Q: What is the target, and what is the starting design?

A: The target is the Rieske iron-sulfur subunit of the cytochrome bc1 complex from Actinomycetota, possibly just one domain of it. The binder is a 91-residue minibinder. All structures and outcomes here are computed, not measured.

Target sequence: MSAVGGAGGGRTAVADVDASAPVGTVVPAELDGLPVTVVRHEGGWVVVDDECTHAACPFGADGEVFDGHVLACNCHGSEFDLRTGEVLLGPAERALTVRALAVVEGRLVVAGDGPADRP

Starting design: SIEEVKMGLRLAISNFGSEIDALFKRFESGELSVEEFLEEAEELAEEMRRVIEEARRLPGDDDESIRIAKRRLEPVFEKFMEGVRRVAALA

Structure prediction before any mutation:
């Protein structure tokens, strides 16, 4: 957990990663104490729920970036577009929720307005 | 072409993932005995090994995406075999 919580503008994803990490970086993280995975793709940093929508395999352990923006789950080979969350290749059928992260003073902070996020 | 190689590898991975999922679901539902499961798992493992060997011969190894796609077959196979070994231990 980061030392400072609740600052306006967004939540901080706590991950053992340098914000300058290269495209293709996939690391486990916590967002508000819940398990998530942060990913560096060609469009920037994003956070997704840790579990693949097919069989709940953890992206932090079994996820891999492909073609700059594709998140692959290596348990069963599902692929997702990190720009939109949409499934590109099954067996998964449900999209991921993808949230952009900004780098703020070396921290990965959920970008945009949190109140627009659906419960 | 390089794009054809990439797509072929991605489809092979996805198809194996679906077959693996279906096989374990049939076992977990009671449709397959341990012995029946192990027979089908061995058939699938052999098919996967053949595809992995064929993939090694595909062109494009100087392309990062091709290298990644070729490498991804191994983790999928290893995860499958871990599951198979867990079922075999129940016998």
């Amino acid at each position: 957990m980061s030392a400072v919580g609740g600052a306006g503008g967004g939540r901080t994803a706590v991950a053992d990663v340098d914000a300058s990490a290269p495209v293709g970086t996939v690391v486990p993280a916590e967002l508000d104490g819940l398990p998530v995975t942060v990913v560096r793709h060609e469009g920037g940093w994003v956070v997704v729920d840790d579990e693949c929508t097919h069989a709940a395999c953890p992206f932090g352990a079994d996820g891999e970036v492909f073609d700059g923006h594709v998140l692959a789950c290596n348990c069963h080979g599902s692929e997702f577009d990190l720009r939109t969350g949409e499934v590109l290749l099954g067996p998964a059928e449900r999209a991921l929720t993808v949230r952009a992260l900004a780098v703020v003073e070396g921290r990965l902070v959920v970008a945009g307005d949190g109140p627009a996020d659906r419960p | 072409s390089i794009e054809e190689v990439k797509m072929g590898l991605r489809l092979a991975i996805s198809n194996f993932g679906s077959e693996i999922d279906a096989l374990f679901k049939r076992f977990e539902s009671g449709e397959l005995s341990v012995e029946e499961f192990l027979e089908e798992a061995e058939e699938l493992a052999e098919e996967m090994r053949r595809v992995i060997e064929e993939a090694r011969r595909l062109p494009g190894d100087d392309d990062e995406s091709i290298r990644i796609a070729k490498r991804r077959l191994e983790p999928v196979f290893e995860k499958f075999m871990e599951g198979v070994r867990r079922v075999a231990a129940l016998a």

Q: How does the binder sit?

A: It binds through helices 1 and 3. On helix 1, K6 and R10 form salt bridges with the target's D67 and E79, while S14, I20 and D21 meet the target's loops at G90, H76 and H54. On helix 3, I68 and A69 rest against the target's F66, P75 and V76 against its N74, and R71, R72 and K79 pair with its E64, E79 and D62.

Q: Does S18A/A69V strengthen binding?

A: Yes, predicted binding is stronger, and this variant becomes the reference. On helix 3, V69 keeps alanine's contact with the target's F66, and its larger nonpolar side chain may cover the ring better. On helix 1, A18 gives up serine's faint contact with the target's P91. The binder's S65 gains a hydrogen bond to the target's D67 backbone, while R71 loses its salt bridge. Neither replacement can be credited alone.

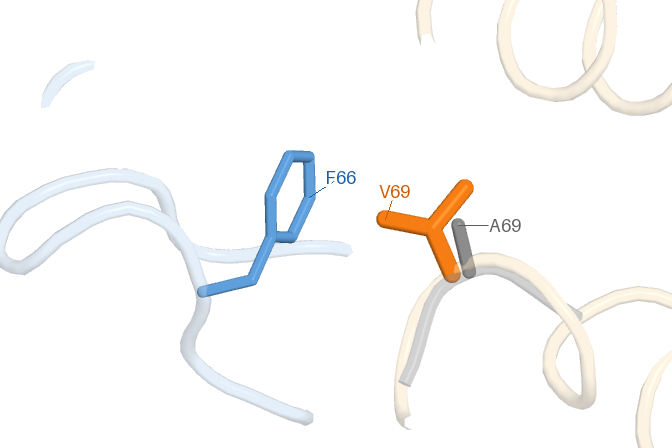
A69V beside the target's F66, with the old side chain gray, the new one orange and target residues blue. These views use one predicted model apiece and draw its polar contacts as dashes; only those that persist from model to model count as bonds in the text.

Q: Does binding go down with R72Y/K79A?

A: Yes, it is predicted to drop sharply, with no reliable pose. In the reference, R72 bonds to the target's N74 and E79, and K79 pairs with the target's D62. Both replacements remove a positive charge facing an acidic surface, a likely cause.

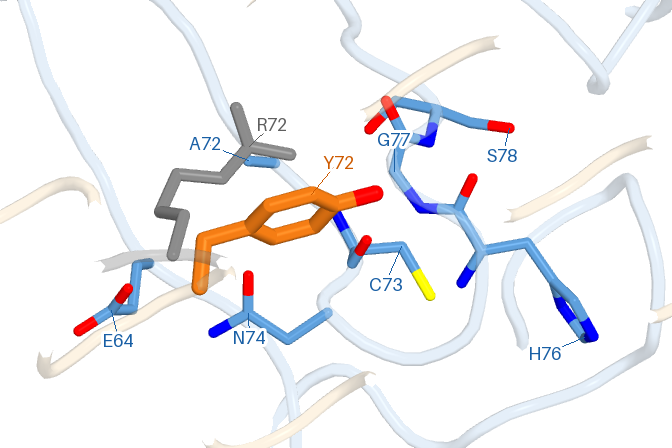
R72Y laid onto the reference pose, near target residues including E64, A72 and N74.

Q: True or false: K6R/D21Q/I68M would favor binding.

A: False; predicted binding is weaker. Q21 adds a hydrogen bond to the target's H54 and reaches its H76, and M68 shifts from the target's E64 to F66 and D67. But R6, though still positive, loses the salt bridge to D67, and the binder's R10 stops packing against F66 and E79. These losses may outweigh the gains.

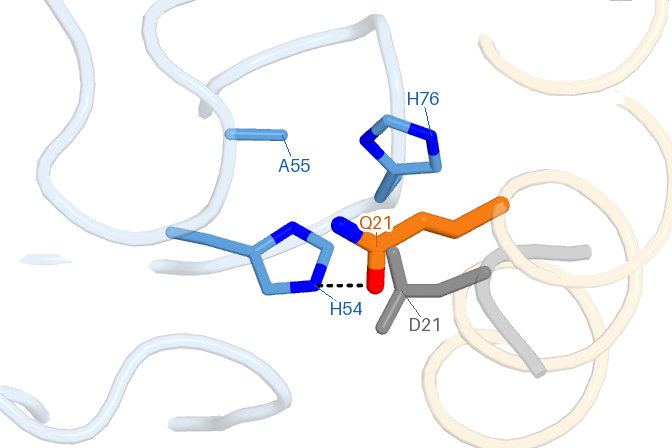
D21Q with the target's H54, A55 and H76.

Q: Does G17T/V76N cost us any binding?

A: Yes, the predicted loss is large, and the pose is uncertain. In the reference, G17 on helix 1 grazes the target's H76, and V76 lies against the target's N74 and C75. Threonine may crowd that loop, while asparagine removes a nonpolar surface.

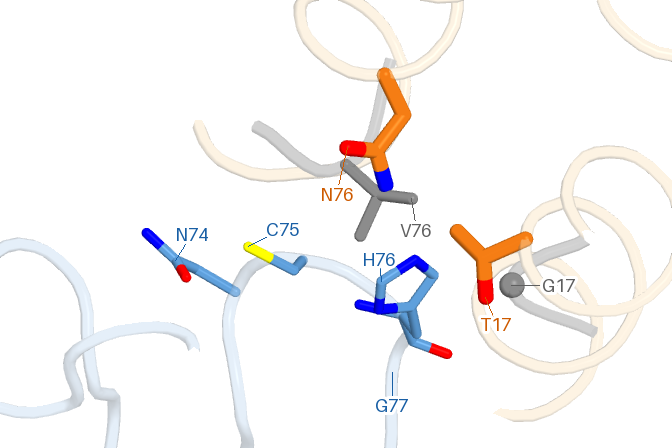
V76N and G17T beside the target's N74 to G77.

Q: Does G17Q/D21N strengthen binding?

A: No, modelled binding is much weaker, with no dependable placement. Glutamine adds bulk near the target's H76, and asparagine removes the charge beside its H54. Crowding at position 17 is again possible, but not isolated.

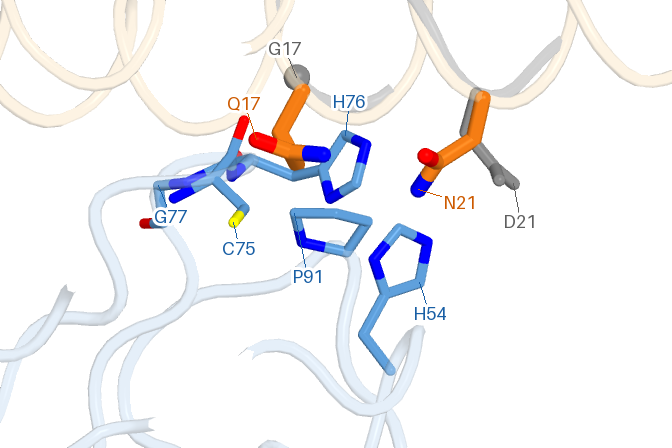
G17Q and D21N laid onto the reference pose, near the target's H54, H76 and P91.

Q: Does binding go down with F24G/D63N?

A: No, it is predicted to rise, making this the new reference. Neither position 24, on helix 1, nor 63, in a loop, holds a lasting target contact before or after. The binder's V76 now touches the target's H76, but the contacts do not really explain the gain.

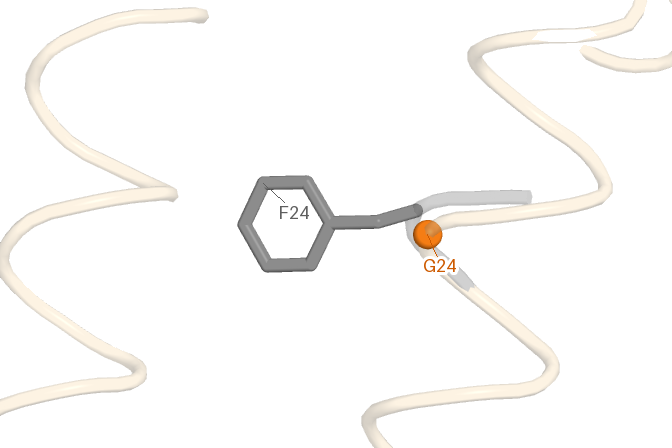
F24G, with no target residue near enough to draw.

Q: True or false: K6W/D21V would favor binding.

A: False; it is predicted to disfavor binding strongly, and no pose is trustworthy. Tryptophan cannot supply K6's salt bridge to the target's D67, nor valine D21's hydrogen bond to the target's H54. Either loss could matter.

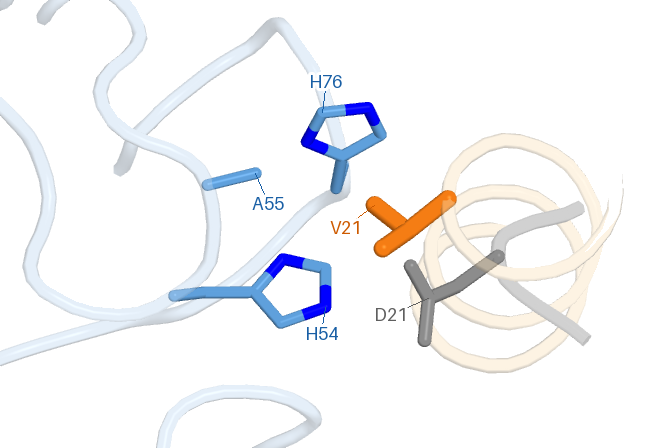
D21V with the target's H54, A55 and H76.

Q: Does S14D/K79E cost us any binding?

A: Yes, a great deal in the prediction, and the pose is unresolved. In the reference, S14 hydrogen-bonds to the target's G90 backbone, and K79 pairs with the target's D62. Both become acidic, and glutamate would probably repel D62.

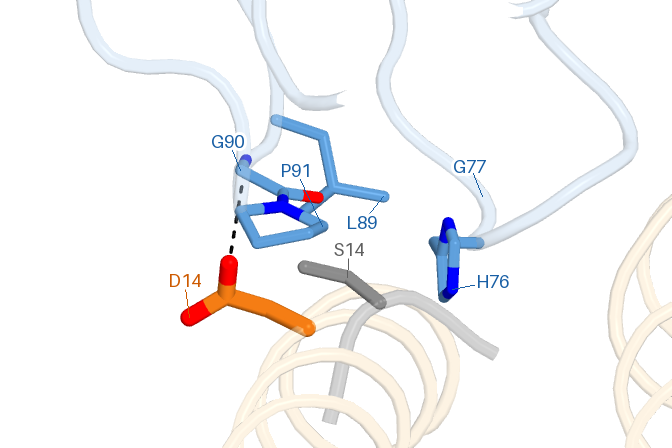
S14D near the target's L89, G90 and P91.

Q: Does G17Y/A18I strengthen binding?

A: No, computed binding is far weaker, without a clear pose. The reference's small G17 and A18 only brush the target's P91, with G17 also near its H76. Such light contact may mean little spare room for bulky side chains.

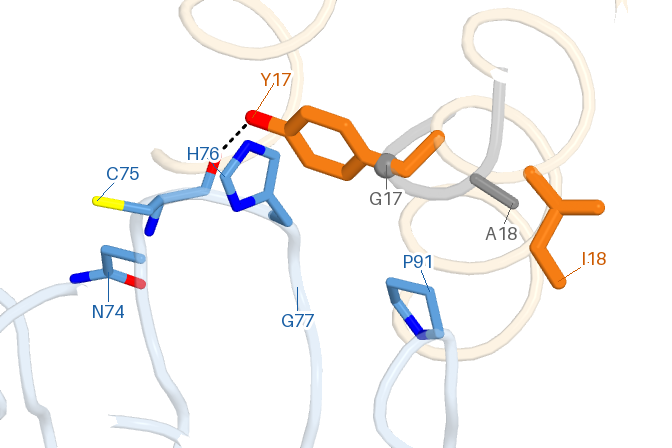
G17Y and A18I near target residues including H76 and P91.

Q: Does binding go down with R10N/V76T?

A: Yes, predicted binding falls steeply. N10 touches the target's L89 but loses arginine's salt bridge with E79 and its packing on F66. T76 trades packing on the target's N74 for a hydrogen bond to its backbone. The binder's K6 and V69 also lose their partners, suggesting a looser hold around the target's F66 and D67.

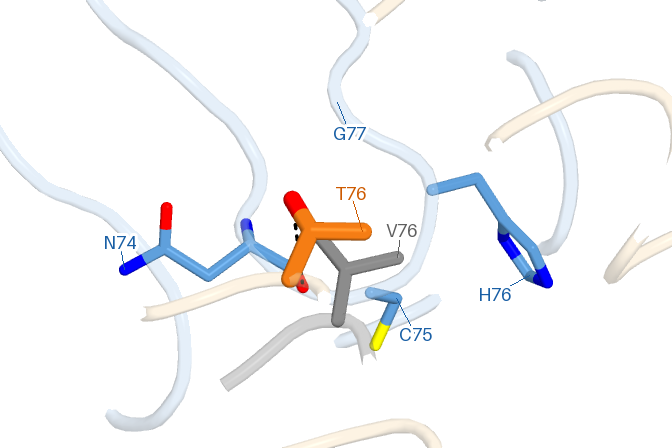
V76T beside the target's N74 to G77.

Q: True or false: S14P/I68E/K79E would favor binding.

A: False; the modelled loss is large, with no credible pose. Proline removes the hydroxyl near the target's G90 and may distort helix 1. E68 puts a charge where isoleucine meets the target's F66, and the binder's E79 would face the like-charged D62. Any of these could contribute.

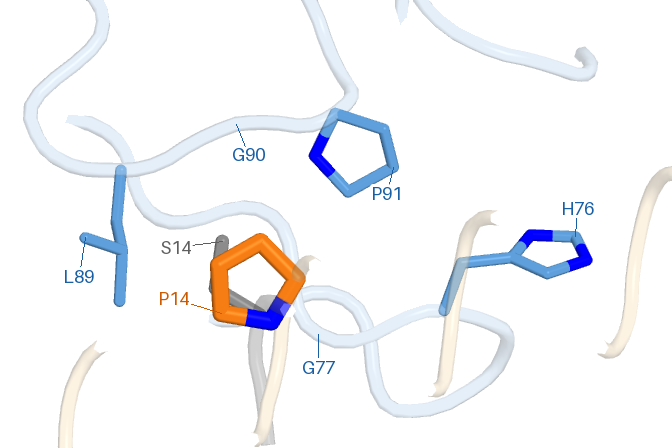
S14P near the target's L89, G90 and P91.

Q: Does L11W/S14Y/G17S cost us any binding?

A: Yes, expected binding is much lower, and the placement is doubtful. In the reference, L11 skims the target's L89, S14 bonds to its G90, and G17 is near its H76 and P91. All these helix 1 residues grow, which may hold the helix away from the loops.

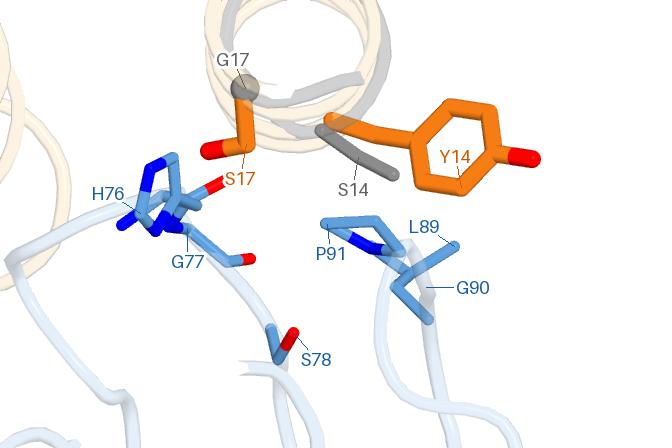
S14Y and G17S laid onto the reference pose, near the target's H76, G90 and P91.

Q: Does I66V/P75V strengthen binding?

A: Yes, predicted binding improves, and this becomes the reference. The binder's position 66 has no stable target contact either way. V75 lies against the target's N74 as proline does, and may make helix 3 more regular. The binder's R71 regains its salt bridge with the target's E64, although V76 leaves the target's H76 and the binder's E3 comes near the like-charged D67.

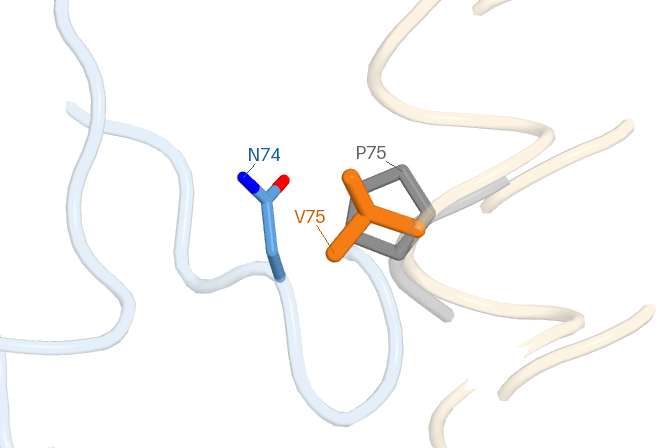
P75V beside the target's N74.

Q: Does binding go down with K6H/D21L/I68L?

A: Yes, heavily in the prediction, and no pose is convincing. Mostly neutral histidine is a poor substitute for K6's charge at the target's D67. L21 cannot keep the hydrogen bond to the target's H54, and L68 reshapes a side chain resting on its E64 and F66. Their effects cannot be separated.

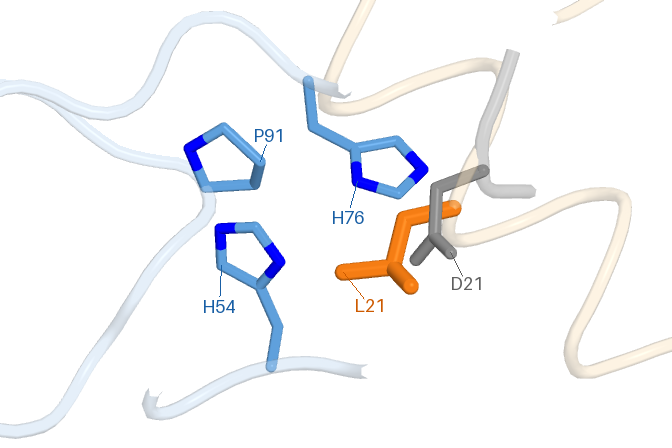
D21L with the target's H54, H76 and P91.

Q: True or false: G17R/A18S/S65F would favor binding.

A: False; predicted binding is far weaker, and the pose is unsettled. Positions 17 and 18 grow beside the target's H76 and P91. On helix 3, phenylalanine removes the hydroxyl of S65, which in the reference bonds to the side chain and backbone of the target's D67. Crowding and lost hydrogen bonds are both plausible.

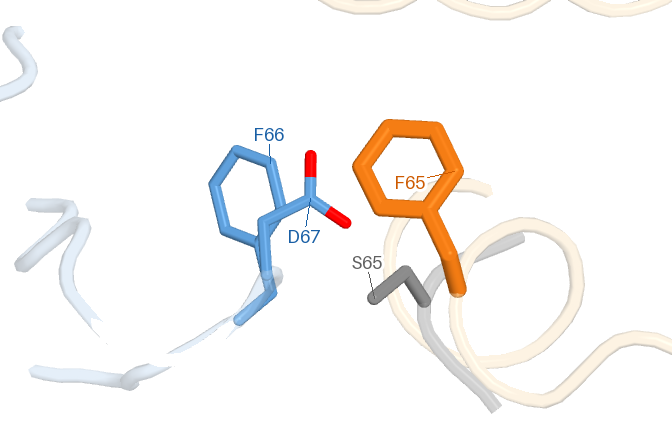
S65F laid onto the reference pose, beside the target's F66 and D67.

Q: Does E19R/D21Y/E46R cost us any binding?

A: No, the prediction is a gain, and this becomes the reference. Y21 gives up aspartate's hydrogen bond to the target's H54 but packs against H54, A55 and H76, so that bond appears dispensable. Positions 19 and 46, on helices 1 and 2, have no persistent target contact before or after, though their charge reversals may suit this acidic target. Tyrosine cannot take sole credit.

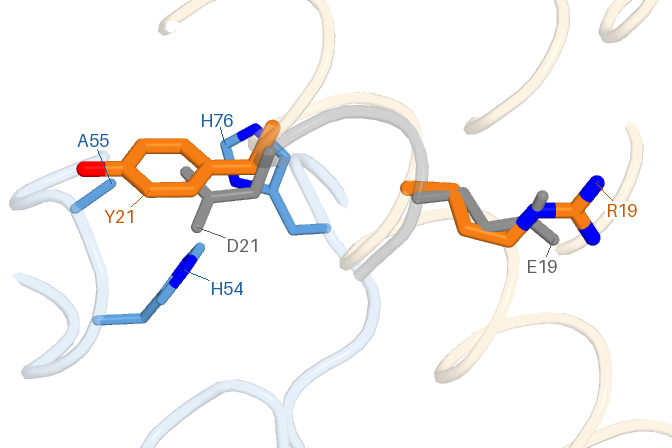
D21Y and E19R, with the target's H54, A55 and H76.

Q: Does S65Y/R72H strengthen binding?

A: No, modelled binding is much weaker. Y65 loses the hydrogen bonds to the target's D67 and only grazes its E79, L88 and L89. H72 packs on the target's F66 and hydrogen-bonds to its G77 backbone and E79, but loses arginine's salt bridge and bond to N74. The binder's K6 also leaves D67, suggesting a shifted pose.

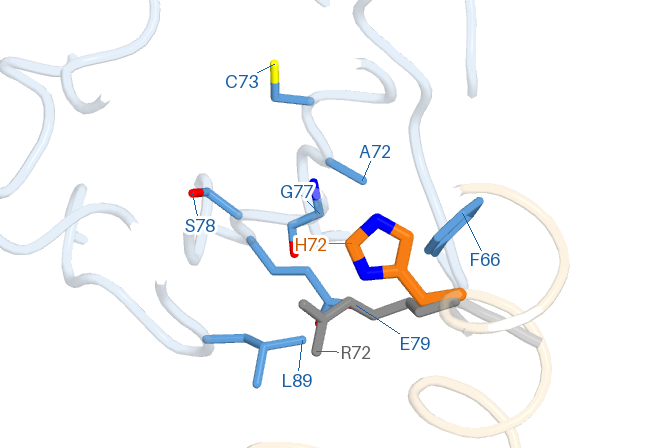
R72H with the old binder laid onto the new pose, near the target's F66, G77 and E79.

Q: Which design is best overall?

A: The one carrying S18A/E19R/D21Y/F24G/E46R/D63N/I66V/A69V/P75V. Its predicted binding is far stronger than the start's, and its interface is modelled with confidence.

Final design: SIEEVKMGLRLAISNFGARIYALGKRFESGELSVEEFLEEAEELAREMRRVIEEARRLPGDDNESVRIVKRRLEVVFEKFMEGVRRVAALA

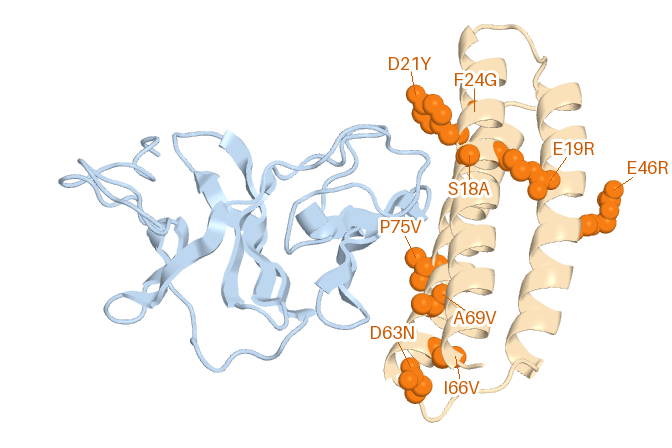
The final complex, with the target pale blue, the binder pale orange and side chains that differ from the start as orange spheres.

Q: What does this target want from a binder?

A: The predictions favor positive side chains facing its acids: the binder's K6 at D67, R10 and R72 at E79, R71 at E64 and K79 at D62. They favor nonpolar I68 and V69 against the target's F66, valines at 75 and 76 against its N74, and I20 with aromatic Y21 at its histidine loops. Small residues suit the close approaches: S14 bonding to the target's G90, S65 to its D67, and G17 and A18 near its P91.

They disfavor bulk at binder positions 14, 17 and 65, polar residues at 76, and replacing the lysines and arginines at 6, 10, 72 and 79. Every variant changes several residues together, so these preferences are inferences rather than isolated effects.